The target is the FAD-binding FR-type domain of maize nitrate reductase [NADH] 1.

Target sequence: REKIHCRLVGKKELSRDVRLFRFSLPSPDQVLGLPIGKHIFVCASIEGKLCMRAYTPTSMVDEIGHFDLLVKVYFKNEHPKFPNGGLMTQYLDSLPVGSYIDVKGPLGHVEYT

Starting antibody Fv, numbered sequentially along each chain: VH: QVQLVQSGAEVKKPGASVKVSCKAFGYTYTTHLIHWVRQAPGQGLEWVGWIFEAADIPNYAQKFQGRVTMTRDTSISTAYMELSRLRSDDTAVYYCARNNFENIDYDDLVYWGQGTMVTVSS VL: DIQMTQSPSSVSASVGDRVTIACRASQSISTKLNWYQQRPGKAPQLLIYAASSLHSGVPSRFSGSGSGTDFTLTINSLQPEDFATYYCQQYYDGKLTFGGGTKLEIK

A model of the two together, with the target as the first chain:
């Protein structure tokens, strides 16, 4: 499935390390089309490396023109086992409103009934 | 259309607790904030805090930290504010309010409940 | 906490008058300021968001201006329904703070 370019239109700090991101879809009439139990992949080039991480949106499956991600940011030097933190989550946290991300999906376990 | 309907008036003694409910109509809880704002008789507006609709993530004004608990039940689209160790100066109308659906980065309170009078008297 | 100071605390005016209400923040809040109208016995209603943007359905006689620390709400050609209390509210730091309010009374 082809990548879609989604624009960051809203960002809210819910706590020190939790963010709510709202992304618009390429068309305001579009739905993400993500069935319950499925996920999308957020794709980015970070420090010269292609990174891809799965996220399950917190928005309803029938919401038109956007989707929302609830993301816990894993900062550097806060977790002894992971001194560099979460590369993708820090990247997302750094994005100004108006930035674009690439999204692939839906992927995961499908239930049609 | 969005509507917020609050529970009825309460009369409490000092030291008691109160729990006010705010039921949402015209949408299903997703990614909004439910704010609580109070107003003592003849006084101005005071923000108490908010609760995120989709998860147990509250944010409280410093003044109320340790005395207030905000919760929600997404299955019935209802938010709750519980204030403990009540004092006479907690006497106020307590409003719930919701931010703008399209502007999650703005804390603009567009939809308001009708208010709940809480009276604390000895 | 960011403190919001409104002035005046009350004003008497006549229908047709031009009224300005000031709001000052204790630190720069950029344009992250809202204005509300509250009629007696009613919940507040949003008038202005982002310092100067008119909320849907609000009459054009209302306008907002300012950035940083100093903000104003202006009501041109005051109408009978405008006699209410007005509040500013900042949302810069993730904690909301209201000004003390300005009561607009009929002269």
């Amino acid at each position: 499935r082809e990548k879609i370019h989604c624009r960051l239109v809203g960002k809210k700090e819910l706590s020190r390390d939790v963010r709510l991101f709202r992304f618009s879809l390429p068309s305001p009439d579009q739905v993400l089309g993500l069935p319950i139990g499925k996920h999308i992949f957020v794709c980015a080039s970070i420090e010269g490396k292609l990174c891809m991480r799965a996220y399950t949106p917190t928005s309803m499956v029938d919401e038109i023109g956007h989707f929302d991600l609830l993301v816990k940011v894993y900062f550097k030097n806060e977790h002894p086992k992971f001194p560099n933190g979460g590369l993708m989550t820090q990247y997302l946290d750094s994005l100004p409103v108006g930035s674009y991300i690439d999204v692939k999906g839906p992927l995961g376990h499908v239930e049609y009934t | 259309q969005v509507q917020l309907v609050q529970s009825g008036a309460e009369v409490k003694k000092p030291g008691a607790s109160v729990k006010v409910s705010c039921k949402a109509f015209g949408y299903t809880y997703t990614t909004h904030l439910i704010h609580w704002v109070r107003q003592a008789p003849g006084q101005g507006l005071e923000w108490v805090g908010w609760i995120f609709e989709a998860a147990d993530i509250p944010n409280y004004a410093q003044k109320f930290q340790g005395r207030v608990t905000m919760t929600r039940d997404t299955s019935i689209s209802t938010a709750y504010m519980e204030l403990s160790r009540l004092r006479s100066d907690d006497t106020a109308v307590y409003y719930c309010a919701r931010n703008n659906f399209e502007n999650i980065d703005y804390d603009d309170l567009v939809y308001w409940g009708q208010g709940t009078m809480v009276t604390v008297s000895s | 906490d960011i403190q919001m100071t409104q002035s005046p605390s009350s004003v008497s005016a006549s229908v047709g008058d031009r009224v300005t209400i000031a709001c000052r923040a204790s630190q720069s809040i950029s344009t992250k300021l809202n204005w509300y109208q509250q009629r007696p016995g009613k919940a507040p209603q949003l008038l202005i968001y982002a310092a100067s943007s008119l909320h849907s359905g609000v009459p054009s006689r209302f306008s907002g201006s300012g950035s940083g620390t100093d903000f104003t709400l202006t009501i041109n050609s005051l109408q009978p329904e405008d006699f209410a209390t007005y509040y500013c509210q900042q949302y810069y730091d993730g904690k909301l703070t209201f000004g003390g309010g300005t009561k607009l009374e009929i002269k």

All structures, and every verdict on how a change affected binding, were computed rather than measured.

The first variant carried VH Leu33Phe, and the modelled interaction became slightly stronger. This CDR-H1 leucine had only grazed target Lys12 and Leu14, whereas phenylalanine packed against both and reached target Leu20. The larger ring probably gave better cover to the two leucines and the hydrocarbon stem of the lysine. Although VH Thr30 lost its contact with target Met60, the variant became the reference, the best design so far and the basis for further replacements.

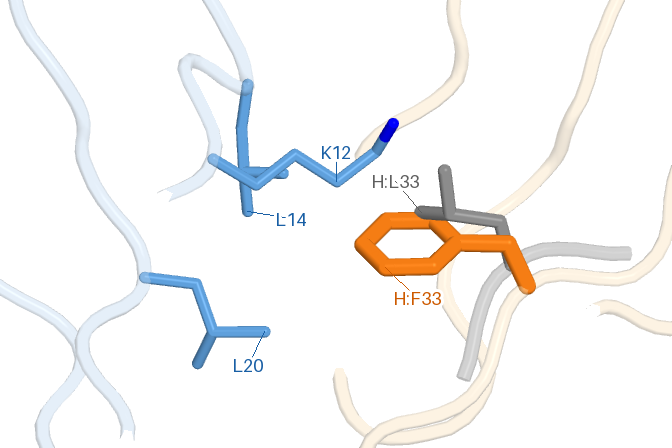
VH Leu33Phe, with the old side chain in gray, the new one in orange, and target Lys12, Leu14 and Leu20 in blue. Each close-up shows one of several predicted models, with close polar atoms joined by dashes; only those that persist from model to model count as bonds in the text.

With VH Ala54Tyr/Phe101Met/Asp105Glu, predicted affinity rose. In CDR-H2, VH Ala54 had made no lasting contact, while tyrosine reached target Thr58 and Leu70. In CDR-H3, VH Met101 kept the backbone hydrogen bond to target Arg22 but gave up the phenylalanine's packing on target Arg22 and His66. VH Glu105, a methylene longer than aspartate, turned a faint touch on target Gly10 and Lys11 into packing and a hydrogen bond to that lysine's backbone.

Elsewhere, VH Thr28 met target Met60 and VH Ile104 met target Lys11, while VH Thr31 let go of target Thr58 and Asp68. Longer reach at VH positions 54 and 105 may have outweighed the losses, but this variant could not separate the contributions. All three replacements were carried forward.

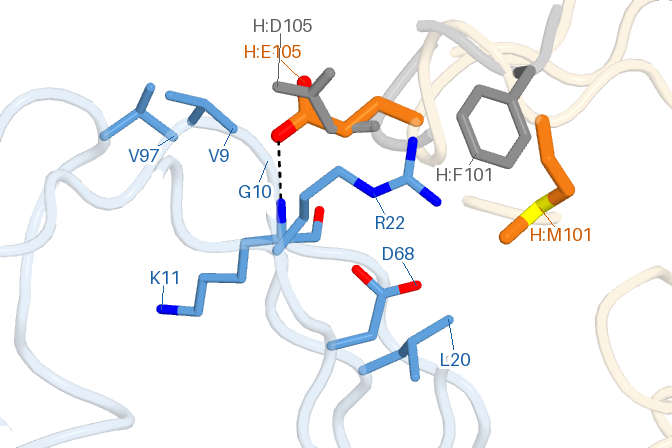
VH Phe101Met/Asp105Glu, with target residues including Gly10, Lys11, Leu20 and Arg22.

VH Thr30Tyr/Phe33Met/Phe52Met was predicted to destabilize the complex severely. In the reference, VH Thr30 in CDR-H1 merely brushed target Met60, but VH Phe33 and the CDR-H2 residue VH Phe52 both rested on target Leu14 and Leu20, extending to target Lys12 and Leu70 respectively. The variant could not be placed reliably on the target, so its contacts were unknown. Exchanging two flat rings for flexible chains plausibly loosened the hydrophobic cluster, though the new tyrosine may also have interfered. The reference was kept.

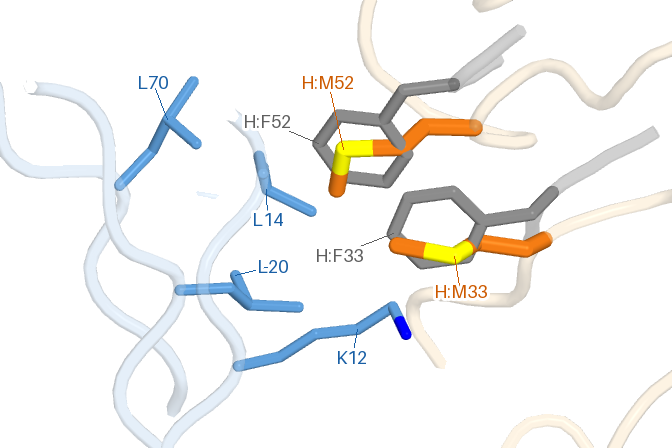
VH Phe33Met/Phe52Met beside target Lys12, Leu14, Leu20 and Leu70.

Next came VH Ile104Met, for which predicted binding was greatly reduced. This CDR-H3 isoleucine had lain against target Gly10, Lys11, Leu20, Phe21 and Arg22, and with methionine no trustworthy arrangement of the complex emerged. Since both side chains are hydrophobic, the result suggested that these target strands suited the compact, branched shape of isoleucine, which stayed in place.

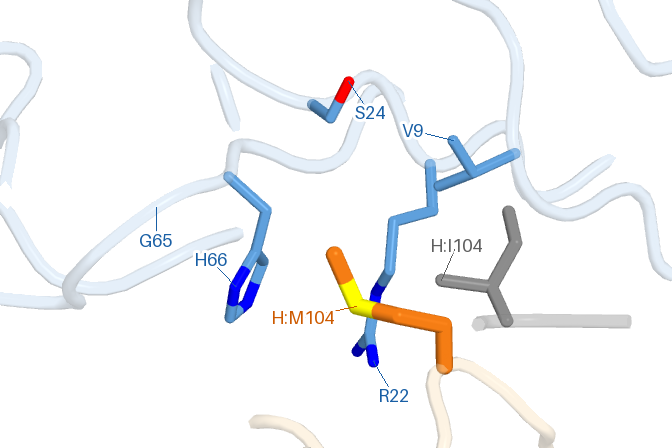
VH Ile104Met, with the old binder laid onto the new pose, near target Val9, Arg22, Ser24, Gly65 and His66.

When VH Thr28Tyr/Ile104Asp was tried, the modelled interface deteriorated sharply. VH Thr28, in CDR-H1, had leaned on target Met60, and the model was too uncertain to locate either new side chain. Aspartate put a charge, which is costly to bury, where isoleucine had offered a nonpolar surface. Together with the methionine result, this made VH position 104 the likelier cause, without clearing the tyrosine. Neither replacement was adopted.

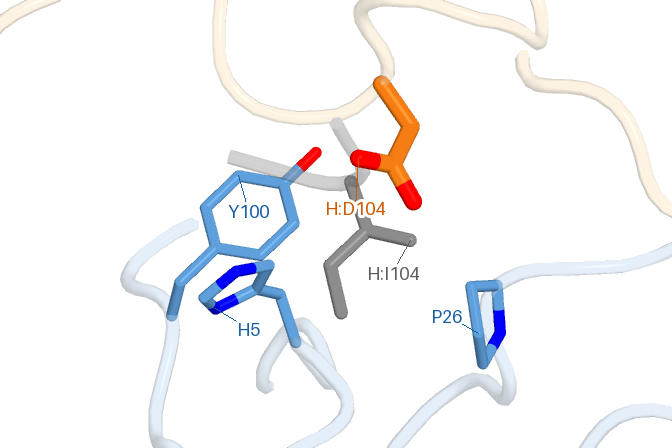
VH Ile104Asp, with the old binder superimposed on the new pose and target His5, Pro26 and Tyr100 drawn.

VL Gly94Asn/Leu96Ala, in CDR-L3, was predicted to stabilize the complex. Neither original residue had engaged the target steadily. VL Asn94 now packed against target Glu13 and hydrogen-bonded to its backbone, a natural role for a small amide beside a strand, while VL Ala96 remained out of contact. VH Ile104 and VH Glu105 lost their packing on target Lys11. The new hydrogen bond offered a possible explanation, but an indirect effect of the smaller alanine could not be excluded. The pair entered the reference together.

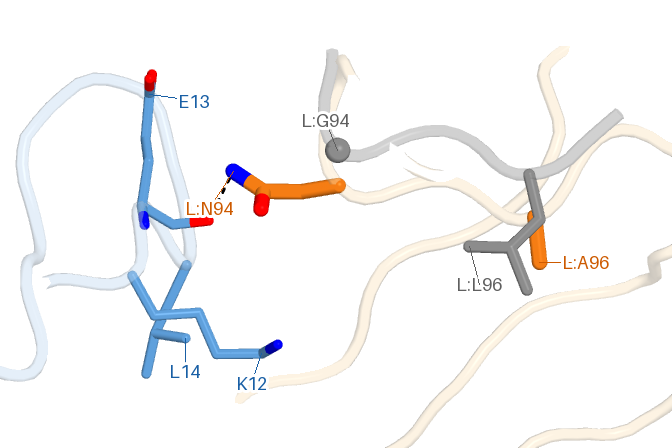
VL Gly94Asn/Leu96Ala with target Lys12, Glu13 and Leu14.

VH His32Tyr/Asn100Thr left predicted binding essentially unchanged. These positions, in CDR-H1 and CDR-H3, had no stable target contact before or after. VH Thr31 gained packing on target Met60, as did VH Ile104 on target Lys11 and Phe21, while VH Glu105 slipped off target Gly10. These shifts brought no net advantage, and the reference stood.

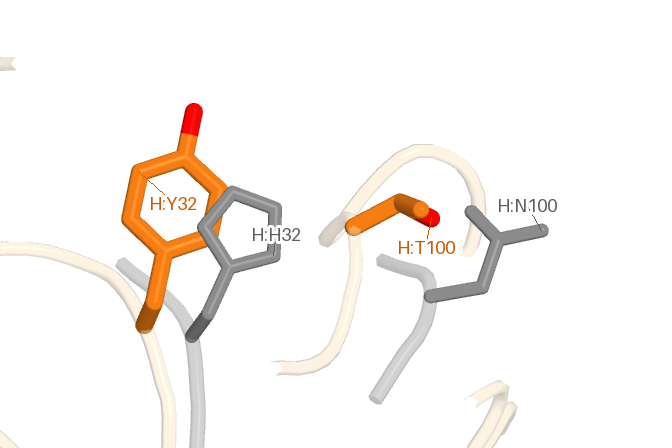
VH His32Tyr/Asn100Thr, with no target residue near enough to draw.

Predicted affinity held about level with VH Asp107Ile. This CDR-H3 aspartate had formed a salt bridge with target Lys12 in the starting design, but in the reference it hardly reached the lysine, and isoleucine did no more. That may explain why its charge was dispensable. VH Ile104 added packing on target Lys11 and Phe21 and a backbone hydrogen bond to target Lys12, without evident benefit. The replacement was not retained.

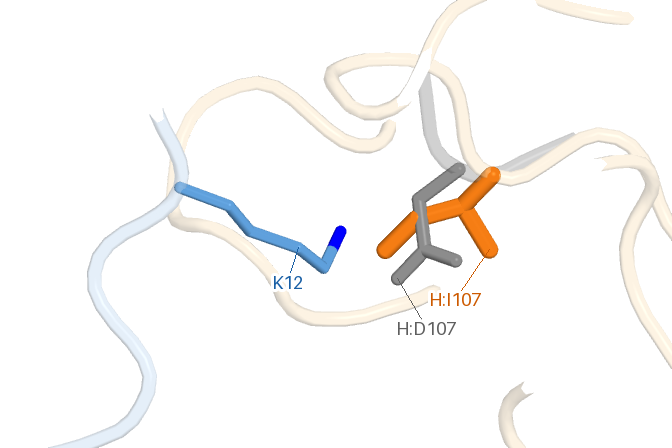
VH Asp107Ile and target Lys12.

For VH Met101Glu/Asp107Trp, the modelled interaction became much weaker. VH Met101 had bonded to target Arg22 through its backbone, and VH Asp107 had only skimmed target Lys12. Glutamate might seem a good partner for arginine, but the variant yielded no dependable structure to show such a pairing. Either the added charge or the bulky tryptophan could have disturbed CDR-H3, and both were discarded.

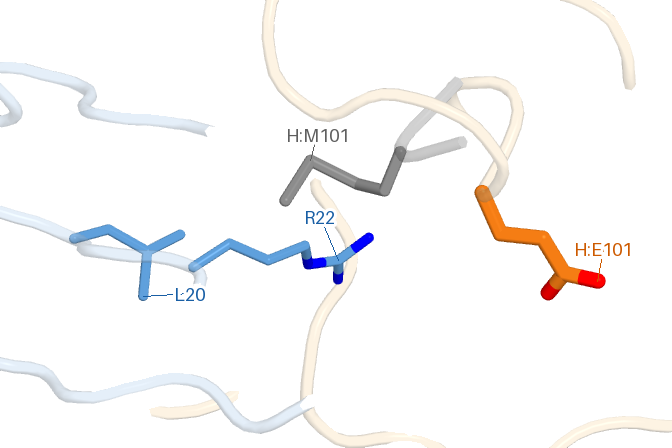
VH Met101Glu with target Leu20 and Arg22.

After VH Tyr54Thr, predicted affinity fell steeply. The tyrosine had packed against target Thr58 and Leu70, whereas threonine offered only a hydrogen bond to the former, and VH Phe52 also lost target Leu14. New hydrogen bonds from VH Thr30 to target Glu63 and the backbone of target Met60 did not compensate, nor did packing of VH Thr31 on target Thr58. This isolated replacement suggested that the ring's broad coverage mattered more here than extra polar bonds. Tyrosine was kept.

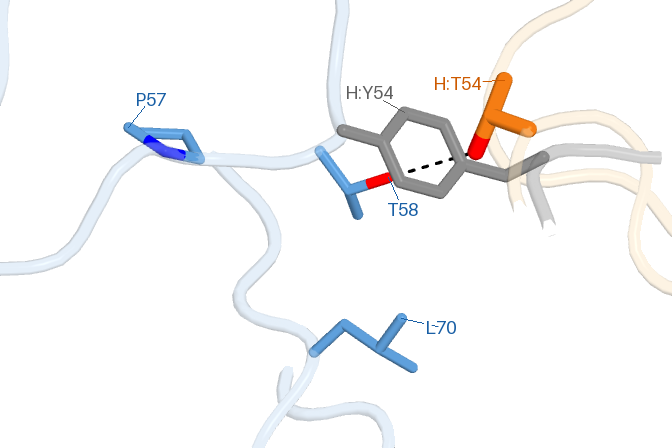
VH Tyr54Thr beside target Pro57, Thr58 and Leu70.

VH Trp50Tyr, in CDR-H2, reduced predicted binding. Tryptophan had rested on target Leu14, while tyrosine settled against target Lys12. VH Ile104 gained target Phe21, VH Glu105 regained packing on target Lys11, and VL Asn94 hydrogen-bonded to target Lys12. The large indole's contact with the leucine was apparently worth more than these additions, and the reference remained as it was.

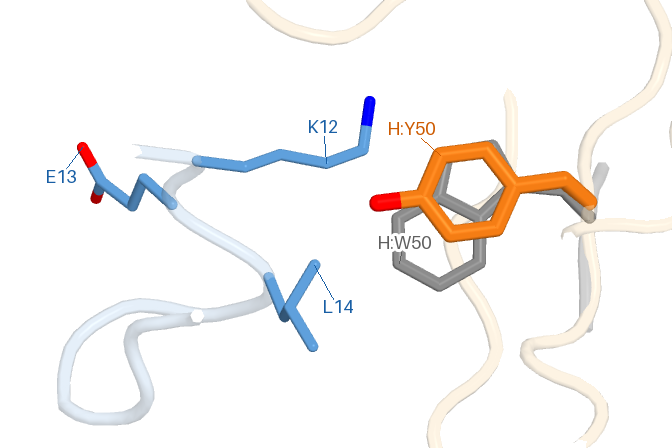
VH Trp50Tyr with target Lys12, Glu13 and Leu14.

With VL Ser53Asn, the modelled interface neither improved nor deteriorated appreciably. Both serine and asparagine at this CDR-L2 position lacked a steady target partner, consistent with the neutral result. A backbone hydrogen bond appeared between VH Ile104 and target Lys12, but the variant was not taken forward.

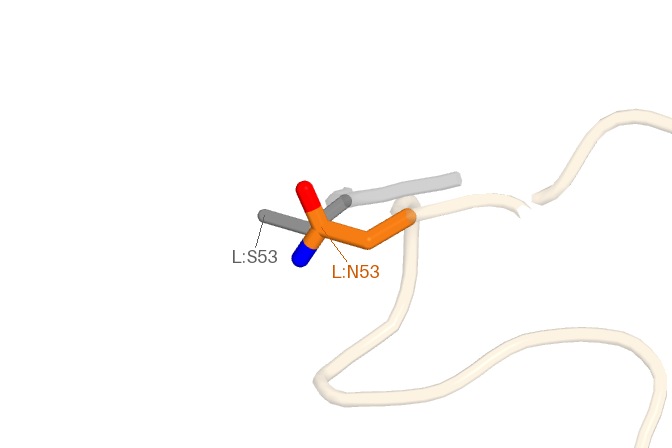
VL Ser53Asn, with no target residue within drawing distance.

Combining VH His32Tyr/Asp56Gly with VL Tyr92Lys left the modelled interaction about as strong as before. None of these positions, in CDR-H1, CDR-H2 and CDR-L3, held onto the target in either form. VH Thr31 picked up target Met60, and target Lys12 gained packing from VH Trp50 and a hydrogen bond from VL Asn94, while VH Ile57 lost target Leu70. The reference was retained.

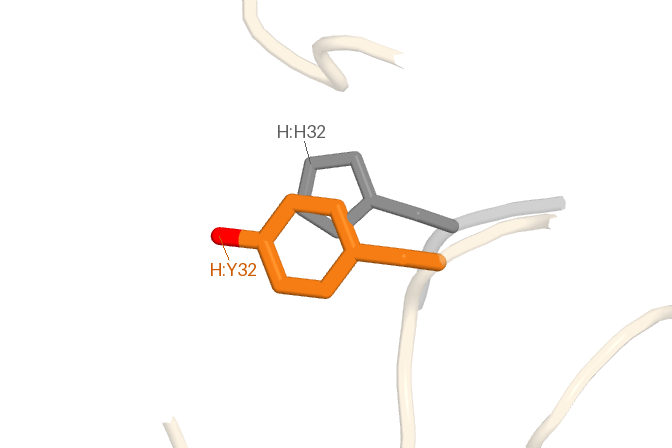
VH His32Tyr, with no target residue close enough to appear.

VH Tyr29Phe/Asp108Asn made little difference to predicted affinity. It removed a hydroxyl in CDR-H1 and a charge in CDR-H3, at positions without persistent target contacts before or after. Added packing of VH Thr31 on target Met60, and of VH Ile104 on target Lys11 and Phe21, again brought no clear gain, so the variant was set aside.

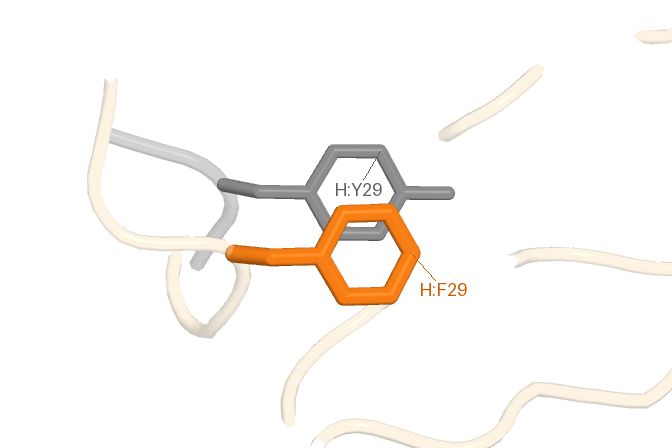
VH Tyr29Phe, with no target residue near enough to show.

VH Glu102Trp together with VL Asn94Lys was predicted to destabilize the complex greatly. VH Glu102, in CDR-H3, had only a marginal contact with target Arg22, while VL Asn94 had packed on target Glu13 and bonded to its backbone. The variant's position on the target was unresolved. Lysine may have forfeited that bond, or tryptophan may have crowded its loop, but the effects could not be separated. Neither was kept.

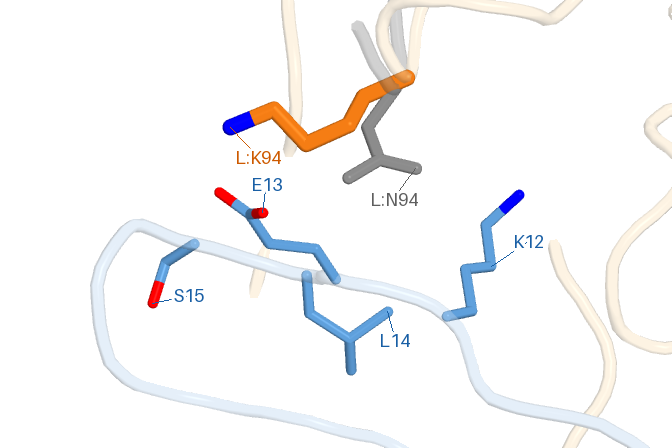
VL Asn94Lys with target Lys12, Glu13, Leu14 and Ser15.

The best design overall combined VH Leu33Phe/Ala54Tyr/Phe101Met/Asp105Glu with VL Gly94Asn/Leu96Ala. Its predicted binding was greatly improved over the start, and its interface was modelled with moderate confidence.

Final sequence: VH: QVQLVQSGAEVKKPGASVKVSCKAFGYTYTTHFIHWVRQAPGQGLEWVGWIFEYADIPNYAQKFQGRVTMTRDTSISTAYMELSRLRSDDTAVYYCARNNMENIEYDDLVYWGQGTMVTVSS VL: DIQMTQSPSSVSASVGDRVTIACRASQSISTKLNWYQQRPGKAPQLLIYAASSLHSGVPSRFSGSGSGTDFTLTINSLQPEDFATYYCQQYYDNKATFGGGTKLEIK

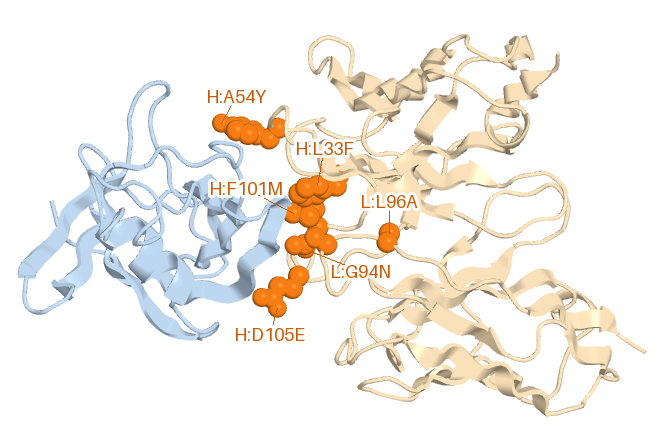
The whole final complex, with the target in pale blue, the binder in pale orange and side chains that differ from the start as orange spheres.

Against this target, the predictions favored a largely aromatic cover over target Leu14, Leu20 and Leu70, supplied by VH Phe33, Trp50, Phe52, Tyr54 and Ile57, together with branched VH Ile104 against target Gly10, Leu20 and Arg22. Single replacements supported the choices at VH positions 33, 50, 54 and 104 most directly. Around this core, VH Thr28 and Thr30 touched target Met60, the backbone of VH Met101 bonded to target Arg22, and polar VH Glu105 and VL Asn94 reached the backbone of target Lys11 and Glu13 respectively, although these positions were only tested in combinations.

The predictions argued against shrinking the rings at VH positions 50 and 54 or exchanging VH Ile104 even for methionine. Less certainly, they disfavored methionine at VH positions 33 and 52 and combinations that put tryptophan into CDR-H3. Variants confined to positions that stayed out of contact offered no predicted gain.